Student: The target is a VRR-NUC domain-containing protein from Spirosoma: MPDLITADQFQALNKKKPAKGNPEHDLQCQVVSDFDRDYPDYEGLLYAIPNGAKLPFKNVTNKKTGKVSRYCPEALKLKAEGLRPGVPDLCLPVPKGRYHGLYVEMKYGDNKPTAEQNYWMQRLTKLGYCCRVCYTRAEAKHIFKTYLSL

The starting design is an 89-residue minibinder: SDEDEDELEYFEYLMRQLERSGEGPDILRQMQAIRAEYYRAVREAMRRNGGQISRRRLREIQALYLEQLNRVYDANMIEIFDILARMAQ

Predicted complex (target, then binder):
Amino acid sequence: MPDLITADQFQALNKKKPAKGNPEHDLQCQVVSDFDRDYPDYEGLLYAIPNGAKLPFKNVTNKKTGKVSRYCPEALKLKAEGLRPGVPDLCLPVPKGRYHGLYVEMKYGDNKPTAEQNYWMQRLTKLGYCCRVCYTRAEAKHIFKTYLSL
Amino acid sequence: SDEDEDELEYFEYLMRQLERSGEGPDILRQMQAIRAEYYRAVREAMRRNGGQISRRRLREIQALYLEQLNRVYDANMIEIFDILARMAQ
Repeated sequence: MPDLITADQFQALNKKKPAKGNPEHDLQCQVVSDFDRDYPDYEGLLYAIPNGAKLPFKNVTNKKTGKVSRYCPEALKLKAEGLRPGVPDLCLPVPKGRYHGLYVEMKYGDNKPTAEQNYWMQRLTKLGYCCRVCYTRAEAKHIFKTYLSL
Repeated sequence: SDEDEDELEYFEYLMRQLERSGEGPDILRQMQAIRAEYYRAVREAMRRNGGQISRRRLREIQALYLEQLNRVYDANMIEIFDILARMAQ
């Protein structure tokens, strides 16, 4: 950016930029790193829950029929181990106020929670957990600051 | 900085959620007034400098804006948290 900024350039600074790479992954990494830095007494307690979001699928062709199937052997193993699609991405198992703990669903941009994600958040809320959806690094900082002050 | 840009974006999101919910109208009103002063300060700085503002001066005005928004947030922290938690359900 130039050292001097016009009114038009100022308004352009207020527009969202297209994301590069895997922005939701990058955001989650930043959120976890920030948390451990900001709250060293709680280091490690904000942890990720595997939910299967980006498993590597492979195509397999049946040589007799020509049909193509998709499979991921790692997905079968993980599901047998207890992986639950739709479970929130992060958990902070620190009770505060009326809540038993906090779950956070990470999102980027205009992406909304899926029906399965909403189902899990409703279940967890009914059980006395706080559930939040988080779109930005700044939002995460405010979520944790407030939650830990309850 | 990137952190200030993220926080500016967060408060825009927060004001949109408060407006959509219809809850916390005094909180929203205070933040909107602070935002109006922020835009006025930027435009005034530009008028005094040939329609332009330096990055340094813009960051100074933005830092004051964020400080004022955070004071309102901190004073209403529990109410804001409860509003946003209900909207996530």

How does it sit on the target?

Tutor: Its three helices find no reliable placement. Every structure and binding outcome here is a prediction, with no measurement behind it. We compare each mutant with the template, the best design so far.

Student: Which way does affinity move with Y to W at position 73, in helix 3, where the tyrosine has no defined contacts?

Tutor: Upward, by prediction, and this mutant becomes the template. W73 rests against the target's H142 and K145. The larger ring probably covers more of that target helix, helping the binder settle.

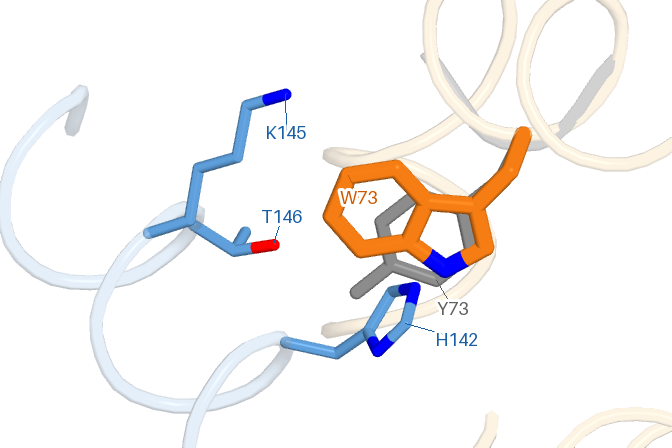
Y to W at position 73, with the old side chain gray, the new one orange, and target H142, K145 and T146 blue. Only one of the repeated predictions is pictured each time, with dashes for its possible hydrogen bonds; only those that persist from model to model count as bonds in the text.

Student: In helix 1, Y13 grazes target E139. Is Y to K at position 13 affinity-enhancing, affinity-reducing or affinity-neutral?

Tutor: Strongly enhancing, as modelled, so we keep it. K13 forms a salt bridge with E139, and that charge pairing likely explains the gain. Binder F81 also shifts from target Y147 to L150.

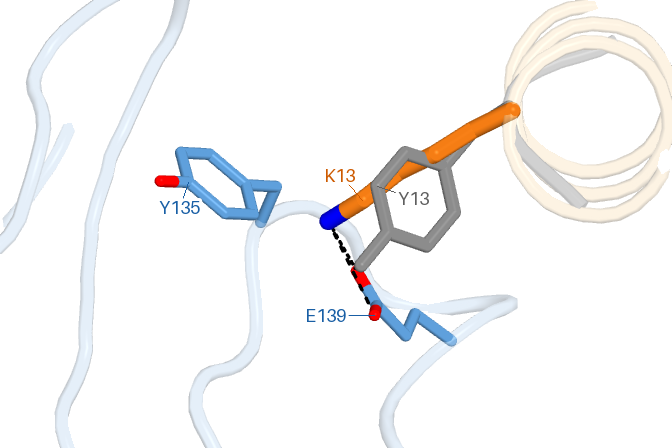
Y to K at position 13, with target Y135 and E139.

Student: D6, in helix 1, lies against target T136. With only D to Q at position 6, would binding remain the same?

Tutor: Yes, predicted binding is about the same, and the template stands. Q6 meets target R137 instead, and binder E7 gains a hydrogen bond to target H142, without evident benefit.

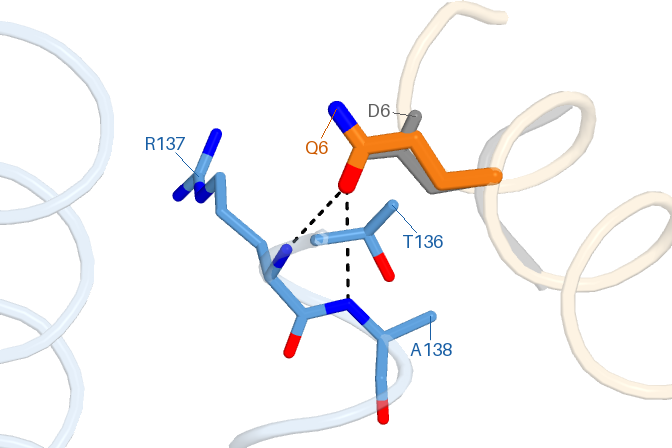
D to Q at position 6, with target T136, R137 and A138.

Student: F81, in helix 3, nestles among target Y99, C130, R132, T146 and L150. Where does F to L at position 81 send affinity?

Tutor: Sharply downward in the prediction, so F81 stays. The mutant has no dependable placement. Leucine is hydrophobic too, but presumably cannot fill this pocket as the flat ring does.

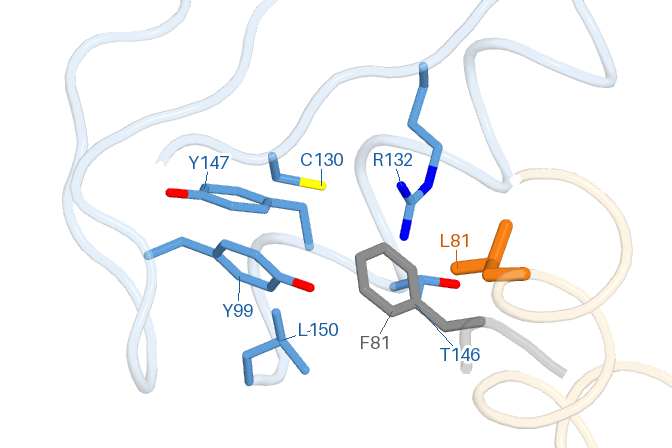
F to L at position 81, with target Y99, C130, R132, T146, Y147 and L150.

Student: E3, in helix 1, brushes target R137. How would you categorise E to R at position 3?

Tutor: As neutral for computed affinity, and it is not kept. R3 lies near the target's positive R37 and R137, but perhaps the binder's tip is mobile enough to tolerate the repulsion.

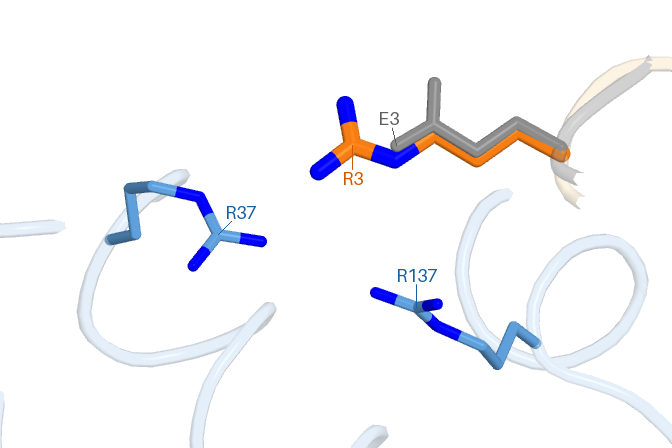
E to R at position 3, with target R37 and R137.

Student: S54, in the loop before helix 3, skims target D3 and L4. Would binding hold steady with S to M at position 54?

Tutor: Yes, it is expected to, leaving the template unchanged. Methionine leans on L4, in a contact possibly too exposed to matter.

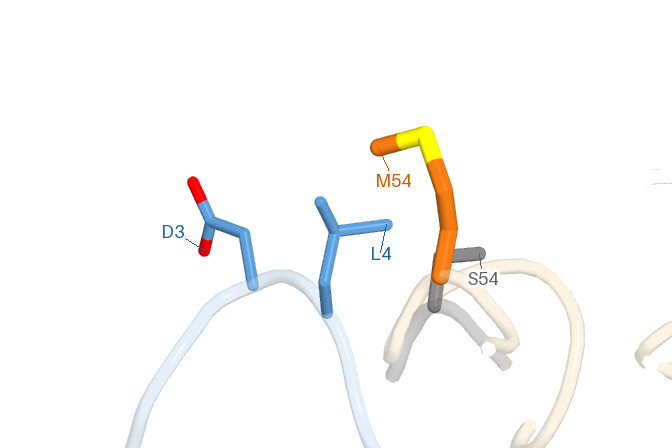
S to M at position 54, with target D3 and L4.

Student: V42, in helix 2, contacts target F10. Which direction does affinity take with V to A at position 42?

Tutor: Predicted affinity stays put, as does the template. Alanine still reaches F10. Binder L58 gains target I5 while binder M46 loses target T6, changes that may offset each other.

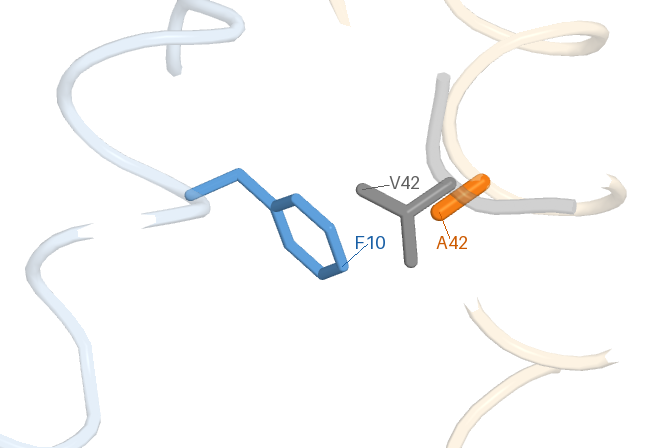
V to A at position 42, with target F10.

Student: Y10, in helix 1, rests on target E139 and H142, while I78, in helix 3, grazes target T146 and L150. How do you class Y to W at position 10 with I to T at position 78?

Tutor: Strongly affinity-reducing, by prediction, and we discard the pair. No clear binding arrangement survives. Tryptophan may be too bulky or threonine too polar, but their effects cannot be separated.

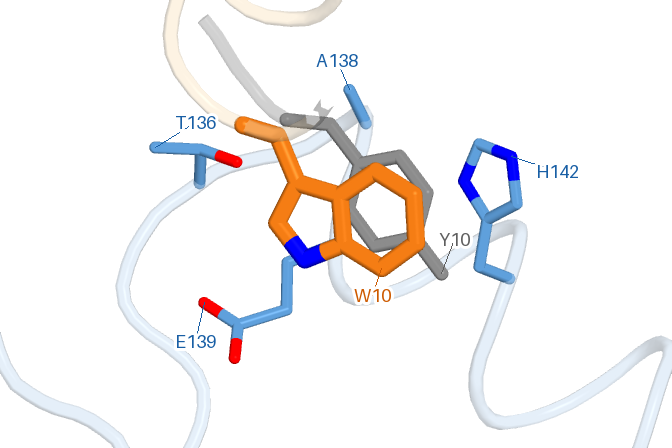
Y to W at position 10, with target T136, A138, E139 and H142.

Student: Take Y to F at position 10, beside target E139 and H142, plus Q to R at position 52, a loop residue touching target L4. Would binding stay the same?

Tutor: No, modelled binding decreases, so neither is kept. The phenylalanine retains both partners, and R52 touches target L4 and T6. Binder I78 gains target L150, but binder W73 loses target K145. That loss or the missing hydroxyl could matter, though neither edit is isolated.

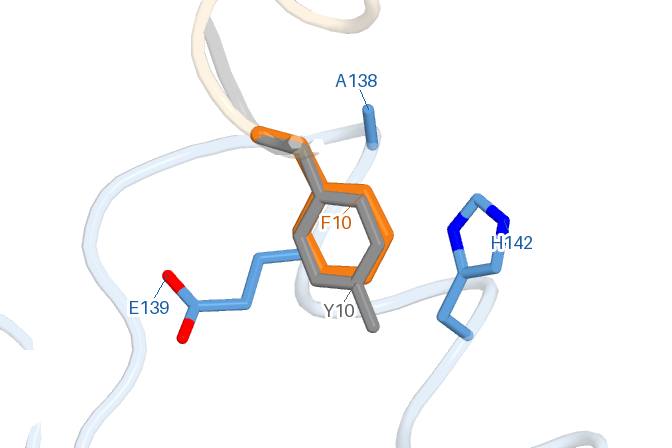
Y to F at position 10, with target A138, E139 and H142.

Student: Back at E3 and its light contact with target R137, where does E to Q at position 3 move affinity?

Tutor: Essentially nowhere, as computed, and the template holds. Q3 still only brushes R137, while binder Q52 picks up target I5. Negative, positive and neutral side chains fare alike, suggesting that charge matters little here.

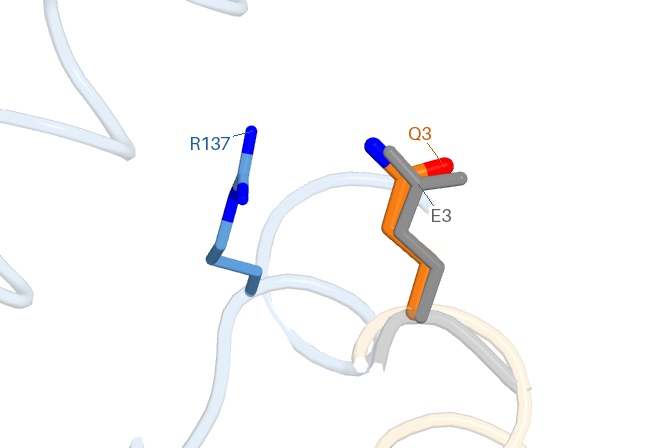
E to Q at position 3, with target R137.

Student: E7, in helix 1, contacts target A138 and H142. R55, starting helix 3, touches target D3 and I5 and hydrogen-bonds to the backbones of P2 and D3. What category fits E to Q at position 7 with R to A at position 55?

Tutor: Affinity-neutral in the prediction, so neither carries forward. Q7 merely grazes A138. A55 touches target M1 and D3 and keeps the backbone-to-backbone bond with D3, which may be why the arginine seems dispensable.

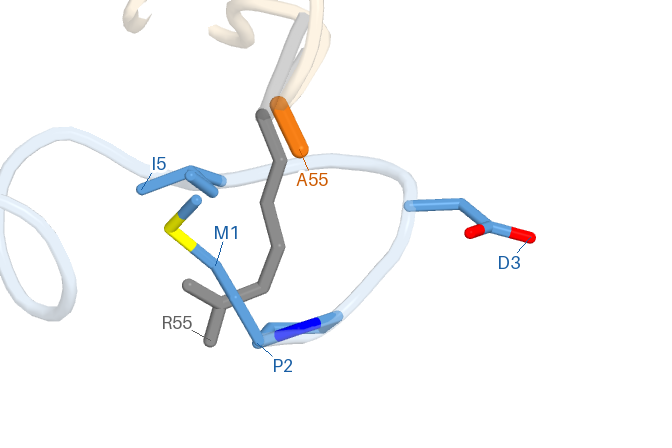
R to A at position 55, with target M1, P2, D3 and I5.

Student: In helix 3, R59 has no lasting target contact and A85 just reaches target R132. Would binding be unchanged by R to Q at position 59 with A to G at position 85?

Tutor: No, predicted binding increases greatly, and both join the template. Q59 still lacks a partner and G85 only brushes R132, so their contacts do not explain it. Binder I78 gains target L150 and binder F81 gains target I143, while binder E7 loses target A138. Helix 3 may seat better, but neither edit alone can be credited.

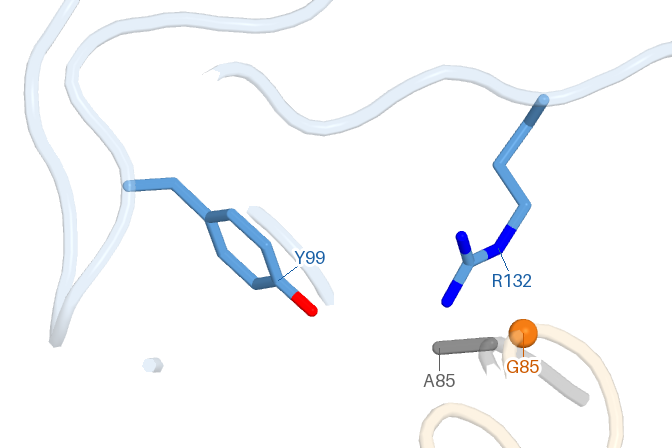
A to G at position 85, with target Y99 and R132.

Student: Y10 now covers target A138, E139 and H142, while M15, also in helix 1, has no regular target partner. Which way does affinity go with Y to F at position 10 and M to I at position 15?

Tutor: Downward, as modelled, so the template stays. I15 finds no partner either, and the phenylalanine lacks the A138 contact. Binder E7 and F11 gain target A138 and H142 respectively, but binder W73 again loses target K145. The repetition points toward the tyrosine hydroxyl, without proving its role.

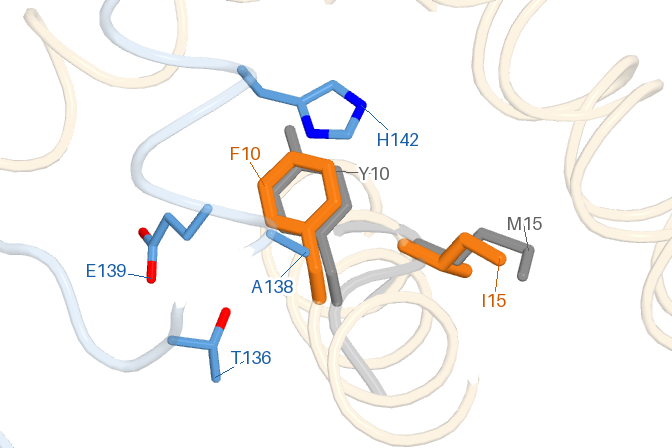
Y to F at position 10 and M to I at position 15, with target T136, A138, E139 and H142.

Student: D26, in helix 2, makes no persistent target contact, and D74, in helix 3, forms a salt bridge with target K145. How do you categorise D to E at position 26 with D to Y at position 74?

Tutor: Affinity-enhancing, by prediction, and both are kept. E26 remains unengaged, while Y74 lies against K145. Binder K13 adds packing against target E139, and binder E7 loses target H142. A ring along the lysine's hydrocarbon stem may outweigh an exposed salt bridge, though E26 could contribute too.

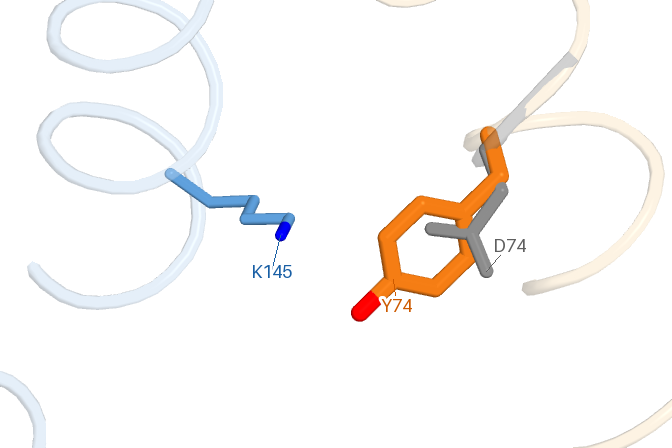
D to Y at position 74, with target K145.

Student: The loop's I53 touches target I5, and their backbones hydrogen-bond. Would binding be the same with I to H at position 53 plus Y to K at position 10, over target A138, E139 and H142?

Tutor: No, expected binding falls steeply, and both are dropped. The mutant has no trustworthy placement. Losing the aromatic ring, the loop's hydrophobic contact, or both could be responsible.

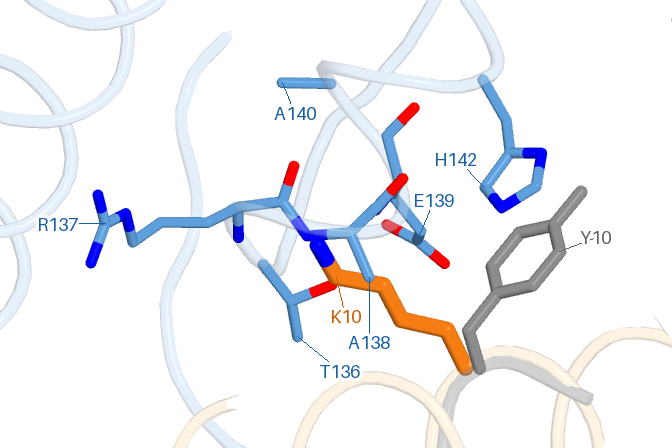
Y to K at position 10, laid onto the template's pose, with target T136, R137, A138, E139, A140 and H142.

Student: F81 now sits among target C130, R132, I143, T146 and Y147, its backbone hydrogen-bonding to R132. Where does affinity head with F to H at position 81 plus Y to F at position 10, on its usual patch?

Tutor: Far downward, as computed, so we retain the template. H81 keeps the backbone bond, hydrogen-bonds to target Y99 and R132, and touches Y99 and T146, but leaves C130, I143 and Y147. Position 10 again loses target A138. Binder E7 regains target A138 and H142, and binder N70 bonds to H142, while binder K13 and M77 lose packing against target E139 and T146 respectively. Polar bonds seem a poor substitute for filling the pocket, although both edits may contribute.

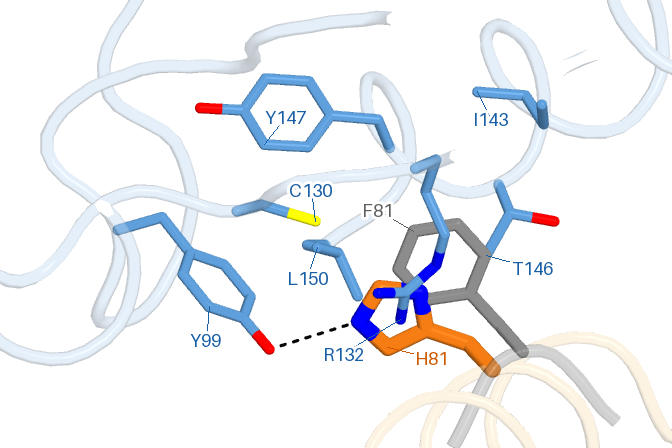
F to H at position 81, with target Y99, C130, R132, I143, T146, Y147 and L150.

Student: Y38, in helix 2, presses against target F10. Is Y to R at position 38 enhancing, reducing or neutral?

Tutor: Neutral for predicted affinity, and it is not adopted. R38 only skims target F10 and N14. Neighbouring binder residues probably cover that phenylalanine well enough.

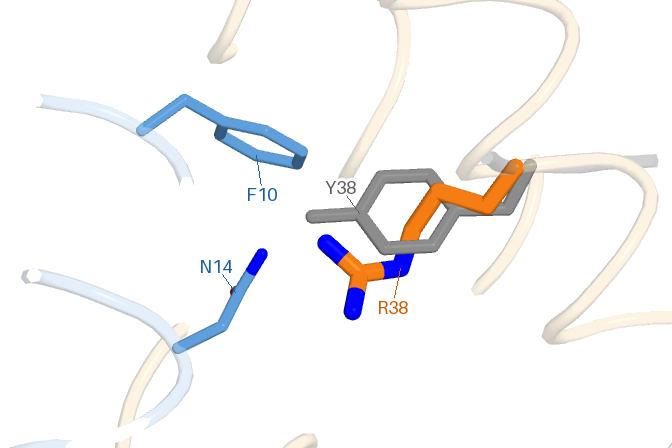
Y to R at position 38, with target F10 and N14.

Student: F11, in helix 1, grazes target H142, and the loop's N49 grazes target L4. With F to Y at position 11 and N to Q at position 49, would binding remain the same?

Tutor: Yes, roughly, in the prediction, so the template is unchanged. Y11 still grazes H142, and Q49 has no consistent partner. Both positions appear peripheral.

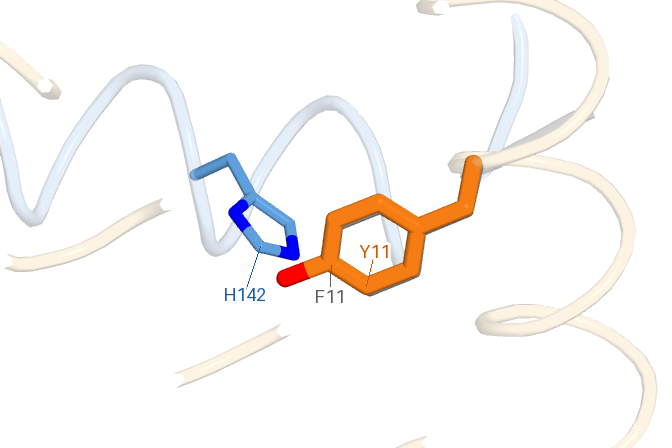
F to Y at position 11, with target H142.

Student: Which design comes out best overall?

Tutor: The one carrying K13, E26, Q59, W73, Y74 and G85, which has a well-defined modelled interface and is predicted to bind far better than the start: SDEDEDELEYFEKLMRQLERSGEGPEILRQMQAIRAEYYRAVREAMRRNGGQISRRRLQEIQALYLEQLNRVWYANMIEIFDILGRMAQ

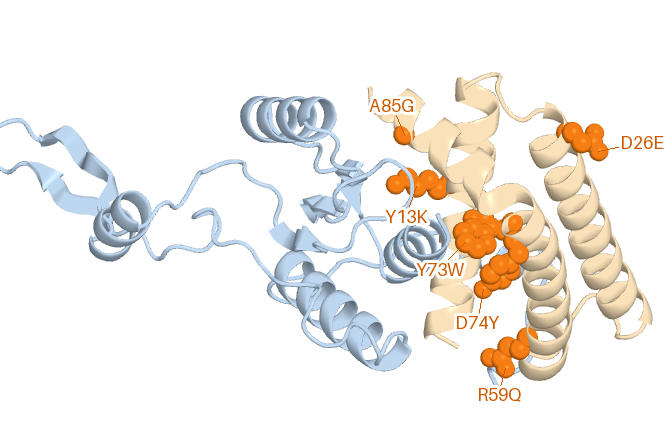
The whole final complex, with the target pale blue, the binder pale orange, and side chains that differ from the start as orange spheres.

Student: What does this target want from a binder?

Tutor: The predictions favor aromatic rings along the target helix spanning A138 to Y147. Binder F81 fills the pocket between that helix and target C130 and R132, binder Y10 covers target A138, E139 and H142, and binder W73 and Y74 meet target K145. Hydrophobic M77 and I78 on the binder cover target T146 and L150. Opposite charges complete this face, pairing binder K13 with target E139 and binder E7 with target K141.

Near the target's N-terminus, the modelled interface surrounds target F10 with the binder's aromatic and aliphatic Y38, Y39, V42, M46 and L58, while binder I53 and R55 make backbone bonds to target I5 and D3. Positions 38, 42 and 55 tolerate the edits tried.

The predictions argue against leucine at position 81, and probably histidine. They also favor keeping Y10, since every mutant replacing it fares worse, though always alongside another edit. Extra contacts at the fringe, as at position 54, bring no predicted gain.